# Mutating a helical minibinder against ALG13

The target is ALG13 from a calyptrate fly, a subunit of the UDP-N-acetylglucosamine transferase that acts early in N-linked glycosylation.

Target sequence: MTPPITTVYVTVGSTKFDSLIREMTSDDILQLLKKKGCKHLILQVGKGNKVDEAAIAAKHGIQVEQYDFKIEPKRMDIINSDLVVGHAGAGTCLDILTARKLGVLVINDQLMNNHQQELALHMKKEGYLQCCTVNELKTALESVLVDKQNTYEPGKNMDKFVEFMDNLLVN

Starting binder, a 68-residue design with three helices: SEEEADRLQKMYNEEVEEANISEESKEYLKKLGDKFFKAAKELDSLDDIAPITLMLLRRVEEIIEAEN

A model of the two together, with the target as the first chain:
Amino acid sequence: MTPPITTVYVTVGSTKFDSLIREMTSDDILQLLKKKGCKHLILQVGKGNKVDEAAIAAKHGIQVEQYDFKIEPKRMDIINSDLVVGHAGAGTCLDILTARKLGVLVINDQLMNNHQQELALHMKKEGYLQCCTVNELKTALESVLVDKQNTYEPGKNMDKFVEFMDNLLVN
Amino acid sequence: SEEEADRLQKMYNEEVEEANISEESKEYLKKLGDKFFKAAKELDSLDDIAPITLMLLRRVEEIIEAEN
Repeated sequence: MTPPITTVYVTVGSTKFDSLIREMTSDDILQLLKKKGCKHLILQVGKGNKVDEAAIAAKHGIQVEQYDFKIEPKRMDIINSDLVVGHAGAGTCLDILTARKLGVLVINDQLMNNHQQELALHMKKEGYLQCCTVNELKTALESVLVDKQNTYEPGKNMDKFVEFMDNLLVN
Repeated sequence: SEEEADRLQKMYNEEVEEANISEESKEYLKKLGDKFFKAAKELDSLDDIAPITLMLLRRVEEIIEAEN
């Protein structure tokens, strides 16, 4: 039995990724999300364009919240969601991984670079997150909604790396 | 594996060099990476190499935002 995906959080960080927002609000994707129990869709659109919230609510019965940027709480939208669909930014990926959320990372084809390819390969290999391009998004969502996702378990010394980064000590 | 860590460190260093940030910030981030990747090898934490690399890249993203 698969638990319902009531709240879906979509985030693009500080980027403009309108193709991701457009695909996540397409009829096909919204019907898939609704079938899985989605009632709330939160869109963090960054520098991109906003969508018509009323049209989506009227057609699909999904309540949409959207914003470009929040000072706080960025992390709380991830923690309060059942599924995160995000750009493949390092902060977004780390937040999803450490919050142990279902997640799909979407690579921006126009910005594809070496680090996105390497991290996408690693994440797929470990089974922690799904990774795809916008064109592959429906298939990746179908996979993440039915397949078992591995949970990241920190190693014994991971706290030392977190503590050092939190203190921002250099050298 | 160490091979995987070396590939990720190379990728990280390339991302730092390509970033639109000051040369002082690039030097800081490269030294930070050297410290973290060396520690990951010394503390037998290579199973955490992806999250460790993500922490470093997140710091790069923060500095890019602060300078732009």

The site is largely helical. It includes the target's Gly89 to Leu97, its His115 to Met123, and a loop from Tyr152 that leads into the helix carrying Phe161. All structures and binding outcomes here are computed, not measured. Each design is built on the best one so far, the incumbent, and compared with it.

## Asp48Val and Leu57Asn

The binder's Asp48, in the loop before helix 3, hydrogen-bonds to the target's Tyr152 and Gly155 backbone and packs against Met158. Its Leu57, on helix 3, grazes Ala90 and Leu119. With both mutated, predicted association is strongly disfavored relative to the starting design, and no reliable pose emerges. Valine cannot make aspartate's side-chain hydrogen bonds, and asparagine brings polarity to a nonpolar spot; either could be responsible.

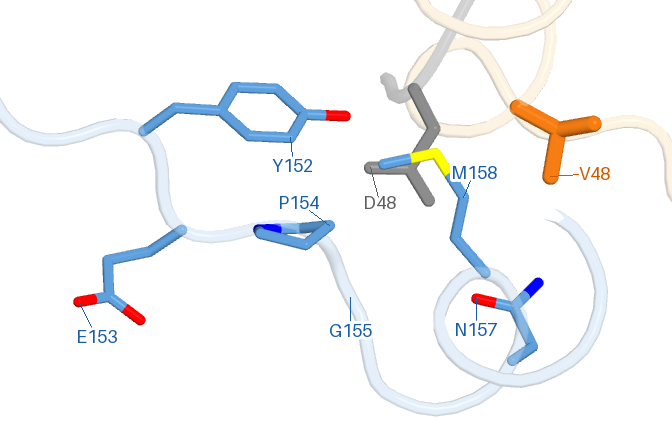
Asp48Val beside the target's Tyr152, Gly155 and Met158, with the old side chain gray, the new one orange and target residues blue. In every panel, a dashed line is a polar contact in that particular model; the discussion ignores those that don't recur across predictions.

## Ala50Tyr

Ala50, on binder helix 3, only just reaches the target's His122 and Met123. Introduced into the binder, Ala50Tyr improves predicted affinity, and this design becomes the incumbent. The tyrosine packs against Leu119, His122 and Met123, probably covering surface that a methyl group leaves open. Contacts also shift around helix 2, where the binder's Lys35 now meets the target's Leu168.

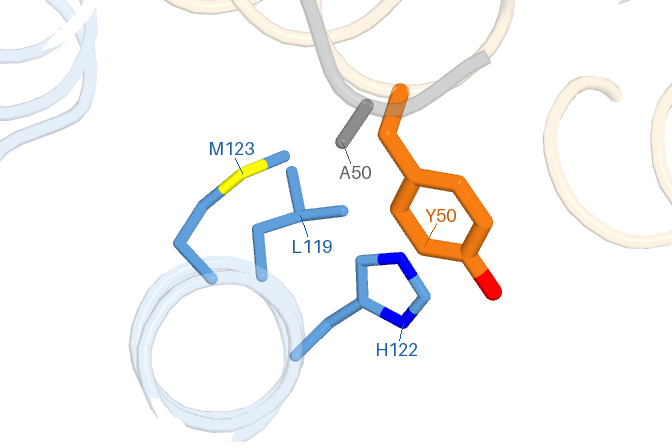
Ala50Tyr with the target's Leu119, His122 and Met123.

## Arg7Ile and Leu43Tyr

Arg7, on binder helix 1, forms a salt bridge with the target's Glu118. Leu43, on helix 2, rests on the target's Phe161 and makes a backbone hydrogen bond to Asn157. In the double variant, the modelled interaction is greatly weakened, with no dependable placement of the binder. Losing the charge pair and crowding Phe161 with a larger ring are both plausible causes.

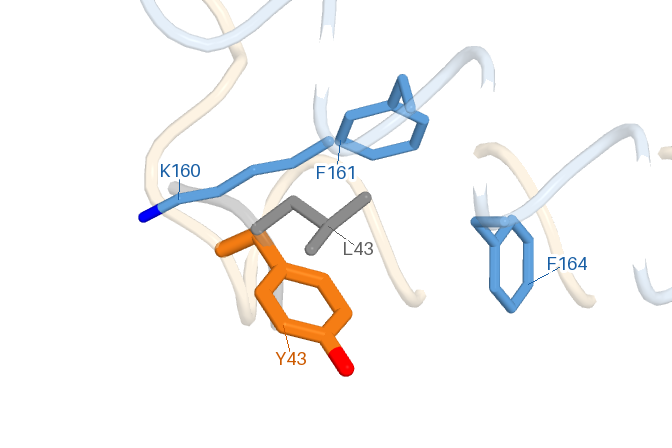
Leu43Tyr near the target's Lys160, Phe161 and Phe164.

## Met11Ser and Tyr50Ala

The binder's Met11, on helix 1, lies against the target's His115 and Leu119, while Tyr50 covers Leu119, His122 and Met123. Introduce both mutations and what you get is a steep decline in predicted binding, with no trustworthy pose. Both remove bulk around Leu119. Alanine at 50 merely restores the starting residue, which did allow a modelled interface, so the serine probably adds to the damage.

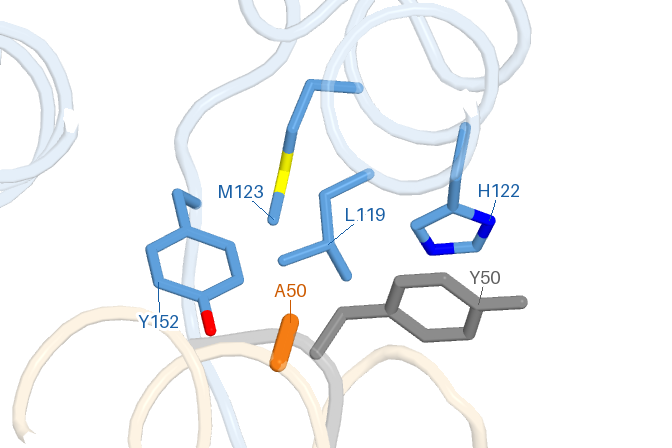
Tyr50Ala with the target's Leu119, His122, Met123 and Tyr152.

## Leu54Val

Leu54, on binder helix 3, sits among the target's Ala90, Cys93, Leu94 and Leu119. For the binder carrying Leu54Val, predicted association is heavily disfavored, and the complex can no longer be modelled with confidence. Valine is still hydrophobic, but it is shorter and branches at the beta carbon. It likely cannot reach into this pocket, and it also suits a helix less well.

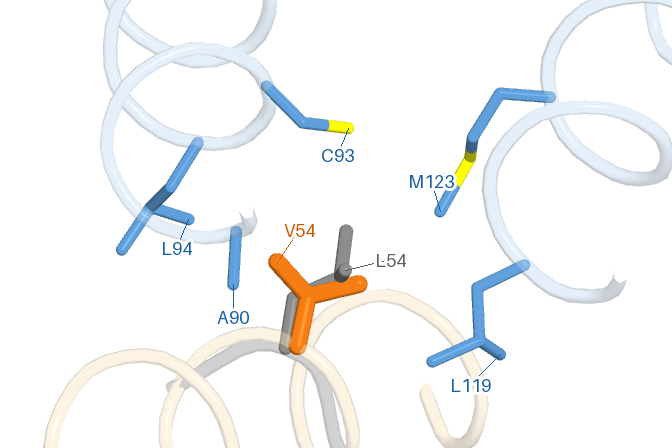
Leu54Val among the target's Ala90, Cys93, Leu94 and Leu119.

## Leu8Thr

Leu8, on binder helix 1, brushes the target's Leu119. Leu8Thr gives a predicted affinity that is compromised, and the threonine holds no consistent contact with the target. So light a contact hardly explains the loss; leucine may also help hold helix 1 in place within the binder.

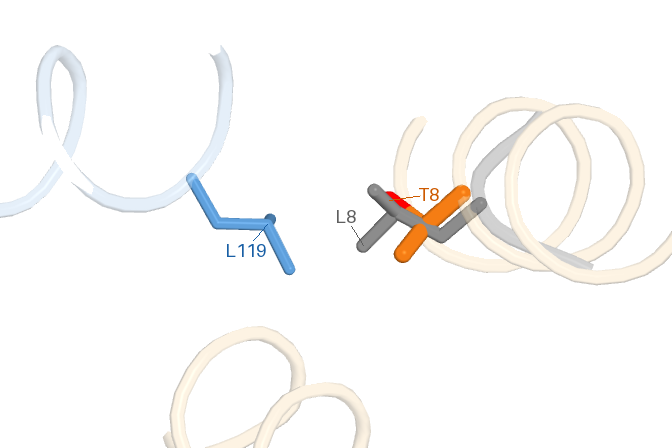
Leu8Thr near the target's Leu119.

## Glu65Lys

Glu65, toward the end of binder helix 3, packs against the target's Ser14. In the Glu65Lys variant, the predicted interaction is preserved, and the incumbent stays. Lysine only skims Ser14. Tolerance of a charge reversal suggests that this peripheral position contributes little.

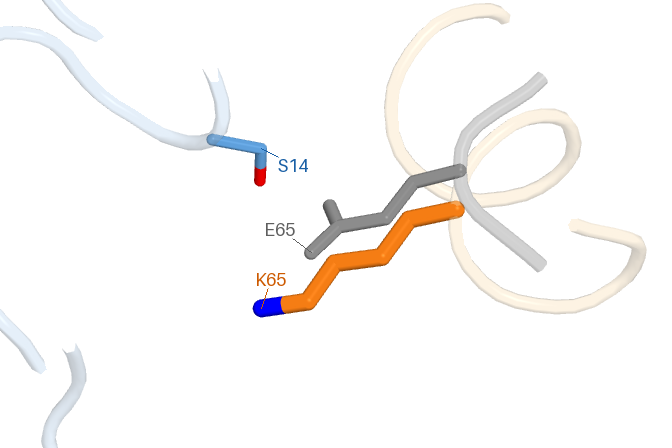
Glu65Lys beside the target's Ser14.

## Tyr50His and Arg58Gln

Both positions are on binder helix 3. Tyr50 packs on the target's Leu119, His122 and Met123, and Arg58 lies along Gly91 and Leu94 while forming a salt bridge with Asp95. Make both mutations and predicted binding falls sharply, leaving no credible pose. Histidine offers a smaller, more polar ring and glutamine lacks the charge, but their effects cannot be separated here.

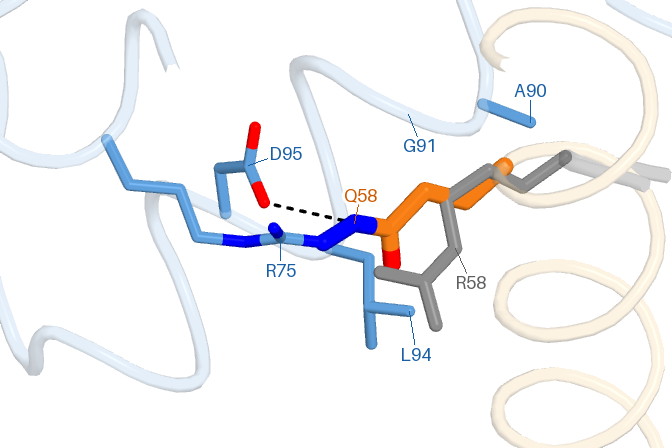
Arg58Gln with the target's Gly91, Leu94 and Asp95.

## Glu14Asp and Ile52Tyr

The binder's Glu14, on helix 1, grazes the target's His115, and Ile52, on helix 3, packs against Met158 and Phe161. With this pair of mutations, computed association is strongly disfavored relative to the incumbent. Both new residues keep the old partners, although the binder's Glu61 loses a hydrogen bond to the target's Gln116. The contacts do not account for so large a drop. Strain from the bulky tyrosine is possible, as is aspartate's poorer fit in a helix.

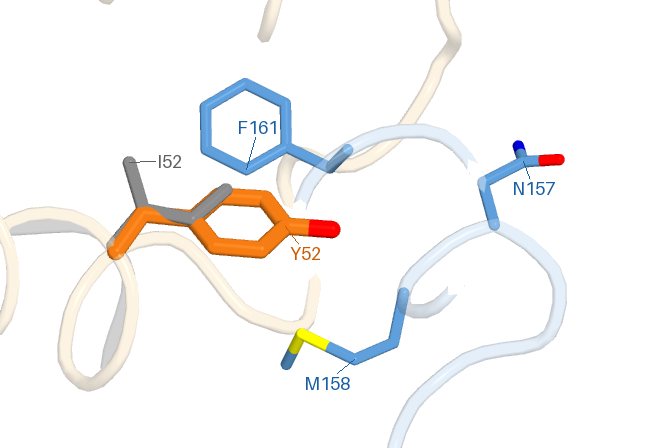
Ile52Tyr with the target's Asn157, Met158 and Phe161.

## Leu43Ser and Glu61Ala

The binder's Leu43 rests on the target's Phe161, with its backbone bonded to Asn157. Glu61, on helix 3, packs against Gly89 and Ala90 and hydrogen-bonds to Gln116 and the backbone of Ala90 and Gly91. Together, the mutations severely compromise predicted affinity, and the binder finds no reliable position. Serine gives up hydrophobic packing, while alanine gives up a carboxylate well suited to backbone amides. Either loss could matter.

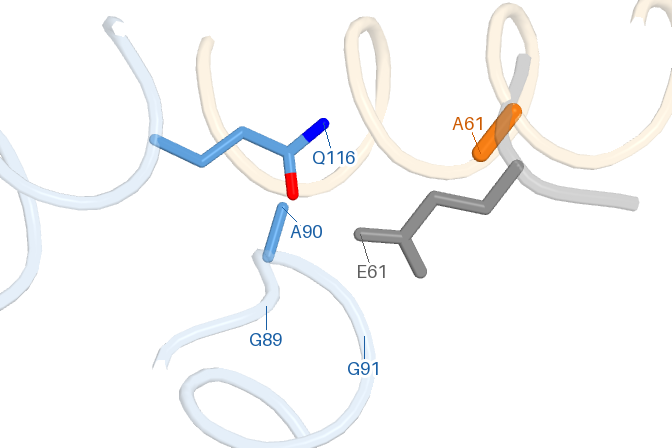
Glu61Ala with the target's Gly89, Ala90, Gly91 and Gln116.

## Arg58Lys

The binder's Arg58 contacts the target's Gly91 and Leu94 and pairs with Asp95. In the Arg58Lys variant, the modelled interaction is maintained, without displacing the incumbent. Lysine keeps Gly91 and the salt bridge but lets go of Leu94, and the binder's Glu14 gains a hydrogen bond to His115. A long, positively charged side chain appears sufficient here.

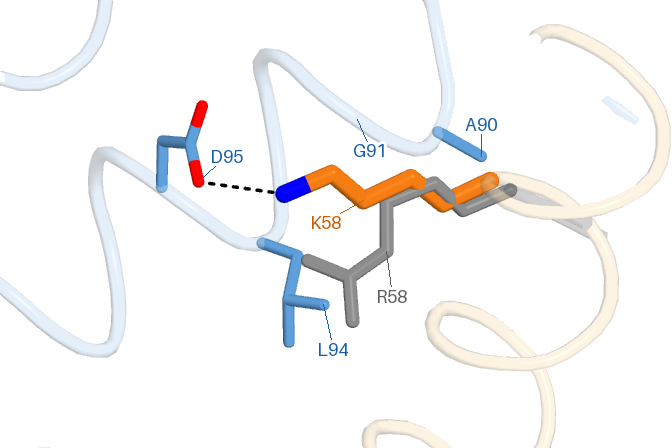
Arg58Lys with the target's Gly91, Leu94 and Asp95.

## Met11His

The binder's Met11 packs on the target's His115 and Leu119. Introduce Met11His and there is no real shift in predicted binding, so the incumbent stands. Histidine keeps the His115 contact and trades Leu119 for a hydrogen bond to Glu118. Elsewhere, the binder's Pro51 and Thr53 gain packing on Met123 and Leu119, while its Glu15 loses a hydrogen bond to His115 and Arg58 loses the Asp95 salt bridge. These changes may roughly cancel.

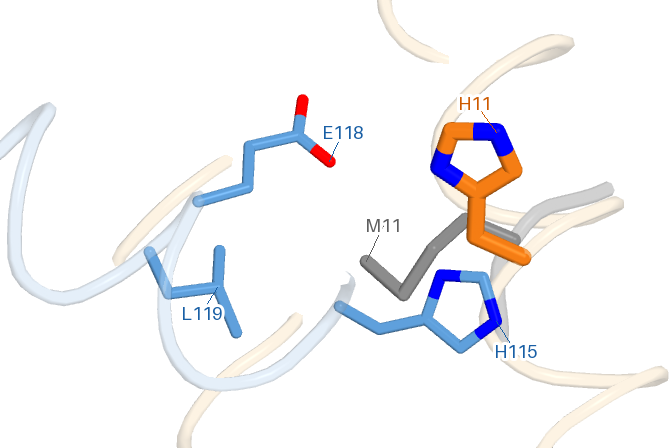
Met11His with the target's His115, Glu118 and Leu119.

## Phe36Tyr and Asp47Glu

Phe36, on binder helix 2, packs against the target's Phe161, Met165 and Leu168. Asp47, in the following loop, has no lasting target contact. For the binder carrying both mutations, predicted association is favored, and this design becomes the incumbent. Tyr36 keeps Phe161 and Met165 but not Leu168, while Glu47 packs on Gly155 and hydrogen-bonds to the Lys156 backbone. Glutamate's extra reach is an attractive explanation, though neither mutation is tested alone. The bond from the binder's Glu61 to Gln116 disappears, so it seems dispensable.

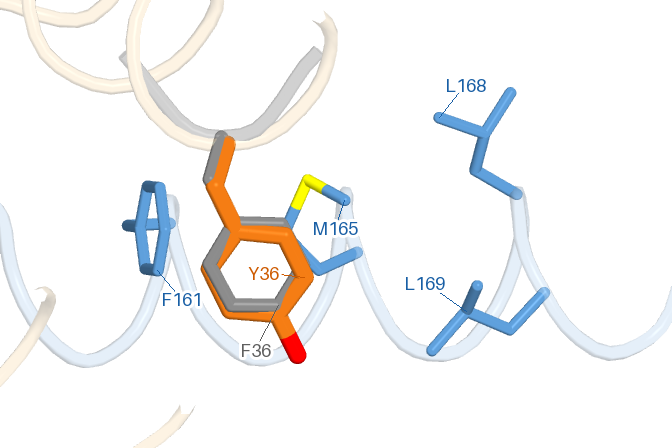
Phe36Tyr with the target's Phe161, Met165, Leu168 and Leu169.

## Glu65Asp

The binder's Glu65 lies against the target's Ser14. Glu65Asp gives a predicted affinity that is conserved, and it is not carried forward. Aspartate hydrogen-bonds to Ser14, but at this edge of the interface such a bond probably does little more than replace one to water.

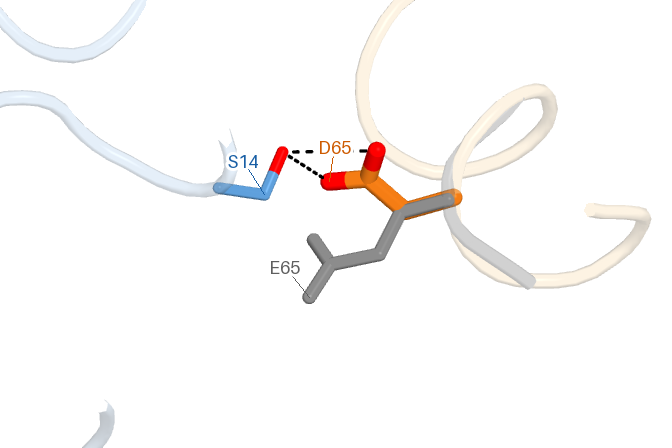
Glu65Asp beside the target's Ser14.

## Asp44Gly

Asp44, in the binder loop after helix 2, hydrogen-bonds through its backbone to the target's Asn157. In the Asp44Gly variant, the computed interaction is preserved, and the incumbent is unchanged. Glycine makes the same bond, which presumably explains why the side chain can go.

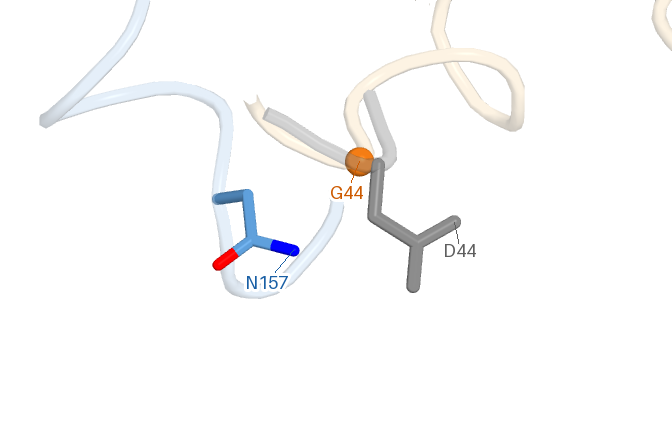
Asp44Gly beside the target's Asn157.

## Met11Tyr and Glu15Leu

On binder helix 1, Met11 packs against the target's His115 and Leu119, and Glu15 now hydrogen-bonds to Asn113. Introduce both mutations and the result is a decline in predicted binding. Tyr11 packs on His115 and Glu118 and bonds to the His115 backbone, but leaves Leu119. Leu15 packs on His115 and gives up the Asn113 bond. Histidine at 11 also leaves Leu119 without a net penalty, so tyrosine's bulk or the lost polar contact at 15 may matter more.

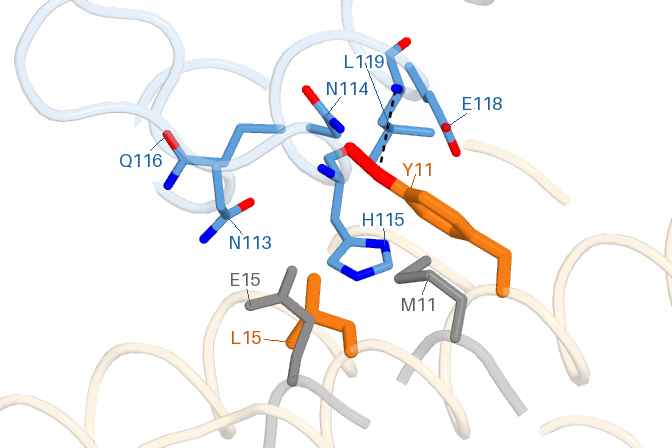
Met11Tyr and Glu15Leu with the target's Asn113, His115, Glu118 and Leu119.

## Asp44Gly and Glu65Asp

The binder's Asp44 makes its backbone bond to the target's Asn157, and Glu65 touches Ser14. With the two mutations combined, predicted association is on par with the incumbent, which is retained. Gly44 keeps the backbone bond and Asp65 hydrogen-bonds to Ser14, just as each does alone. These well-separated positions seem to act independently.

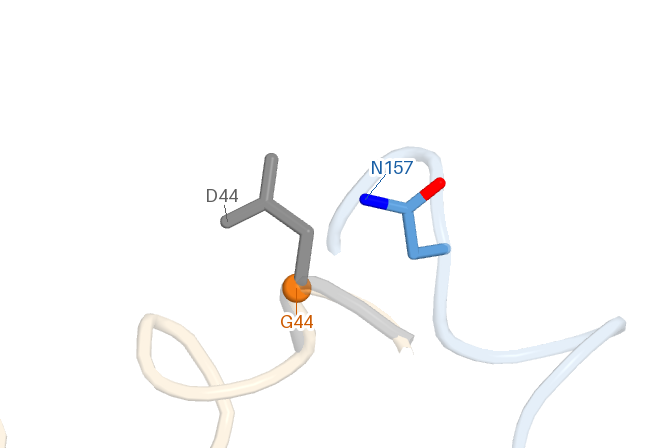
Asp44Gly near the target's Asn157.

## Arg58Tyr

The binder's Arg58 runs past the target's Gly91 and Leu94 to pair with Asp95. Arg58Tyr gives a predicted affinity that is badly compromised. Tyrosine retains only Gly91, and the binder's Glu61 loses its packing on Gly89. Given that lysine is tolerated, the missing charge is a likely cause. However, the Met11His design loses the salt bridge at no net cost, so the rigid ring's poor fit may contribute too.

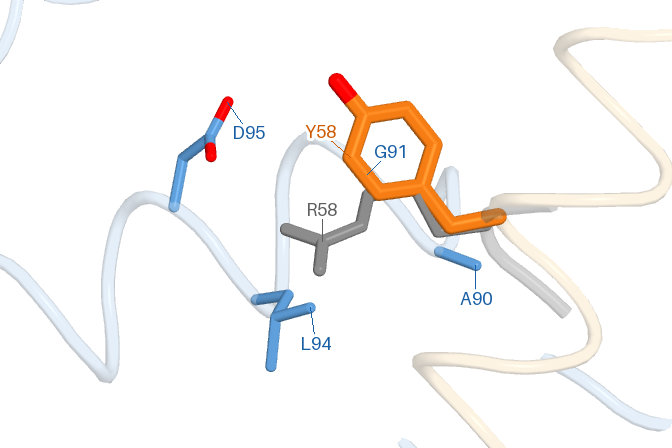
Arg58Tyr with the target's Gly91, Leu94 and Asp95.

## Glu27Lys

Glu27, on binder helix 2, makes no persistent contact with the target. In the Glu27Lys variant, the predicted interaction is essentially unchanged, and the incumbent stays. Lysine does not engage the target either, so the charge here probably matters little.

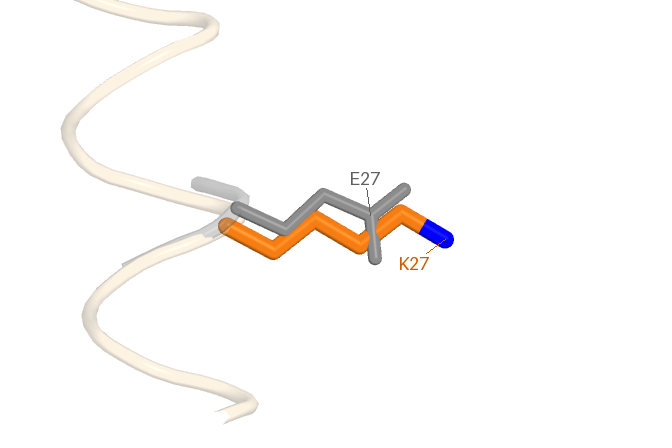
Glu27Lys, with no target residue close enough to be drawn.

## What this target wants from a binder

The best design carries Ala50Tyr, Phe36Tyr and Asp47Glu. It is predicted to bind far better than the starting design, with a confidently modelled interface.

Its sequence is: SEEEADRLQKMYNEEVEEANISEESKEYLKKLGDKYFKAAKELDSLEDIYPITLMLLRRVEEIIEAEN

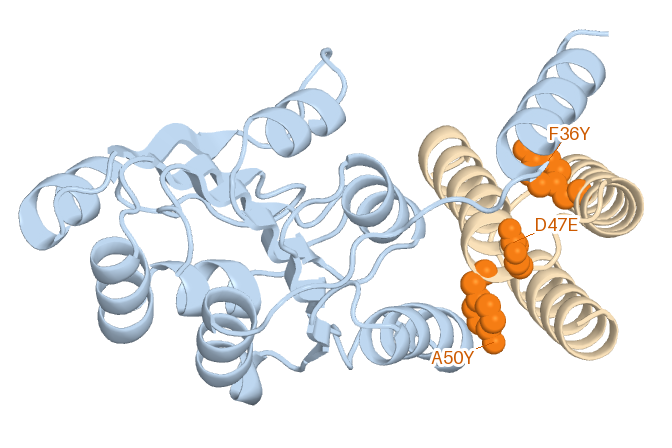
The final complex, with the target pale blue, the binder pale orange and side chains that differ from the start as orange spheres.

The predictions favor a closely fitted hydrophobic center on binder helix 3. Leucine at 54 fills the pocket between the target's Ala90, Cys93, Leu94 and Leu119, and tyrosine at 50 covers Leu119, His122 and Met123. Around the target's Phe161, the favored design places an aromatic ring at 36, leucine at 43 and isoleucine at 52. On helix 1, it keeps leucine at 8, and either methionine or histidine serves at 11.

Around that center, the predictions favor arginine or lysine at 58, facing the target's Asp95. The best design also has Arg7 paired with the target's Glu118, Glu15 bonded to Asn113, and carboxylates at 47, 48 and 61 bonded to target backbone. Those positions, like 36, 43 and 52, change only in pairs, so their individual importance is uncertain.

The clearest things to avoid are valine at 54, tyrosine at 58 and threonine at 8, each of which lowers predicted binding on its own. Binder positions 27, 44 and 65 accept the substitutions tried, but offer no predicted gain.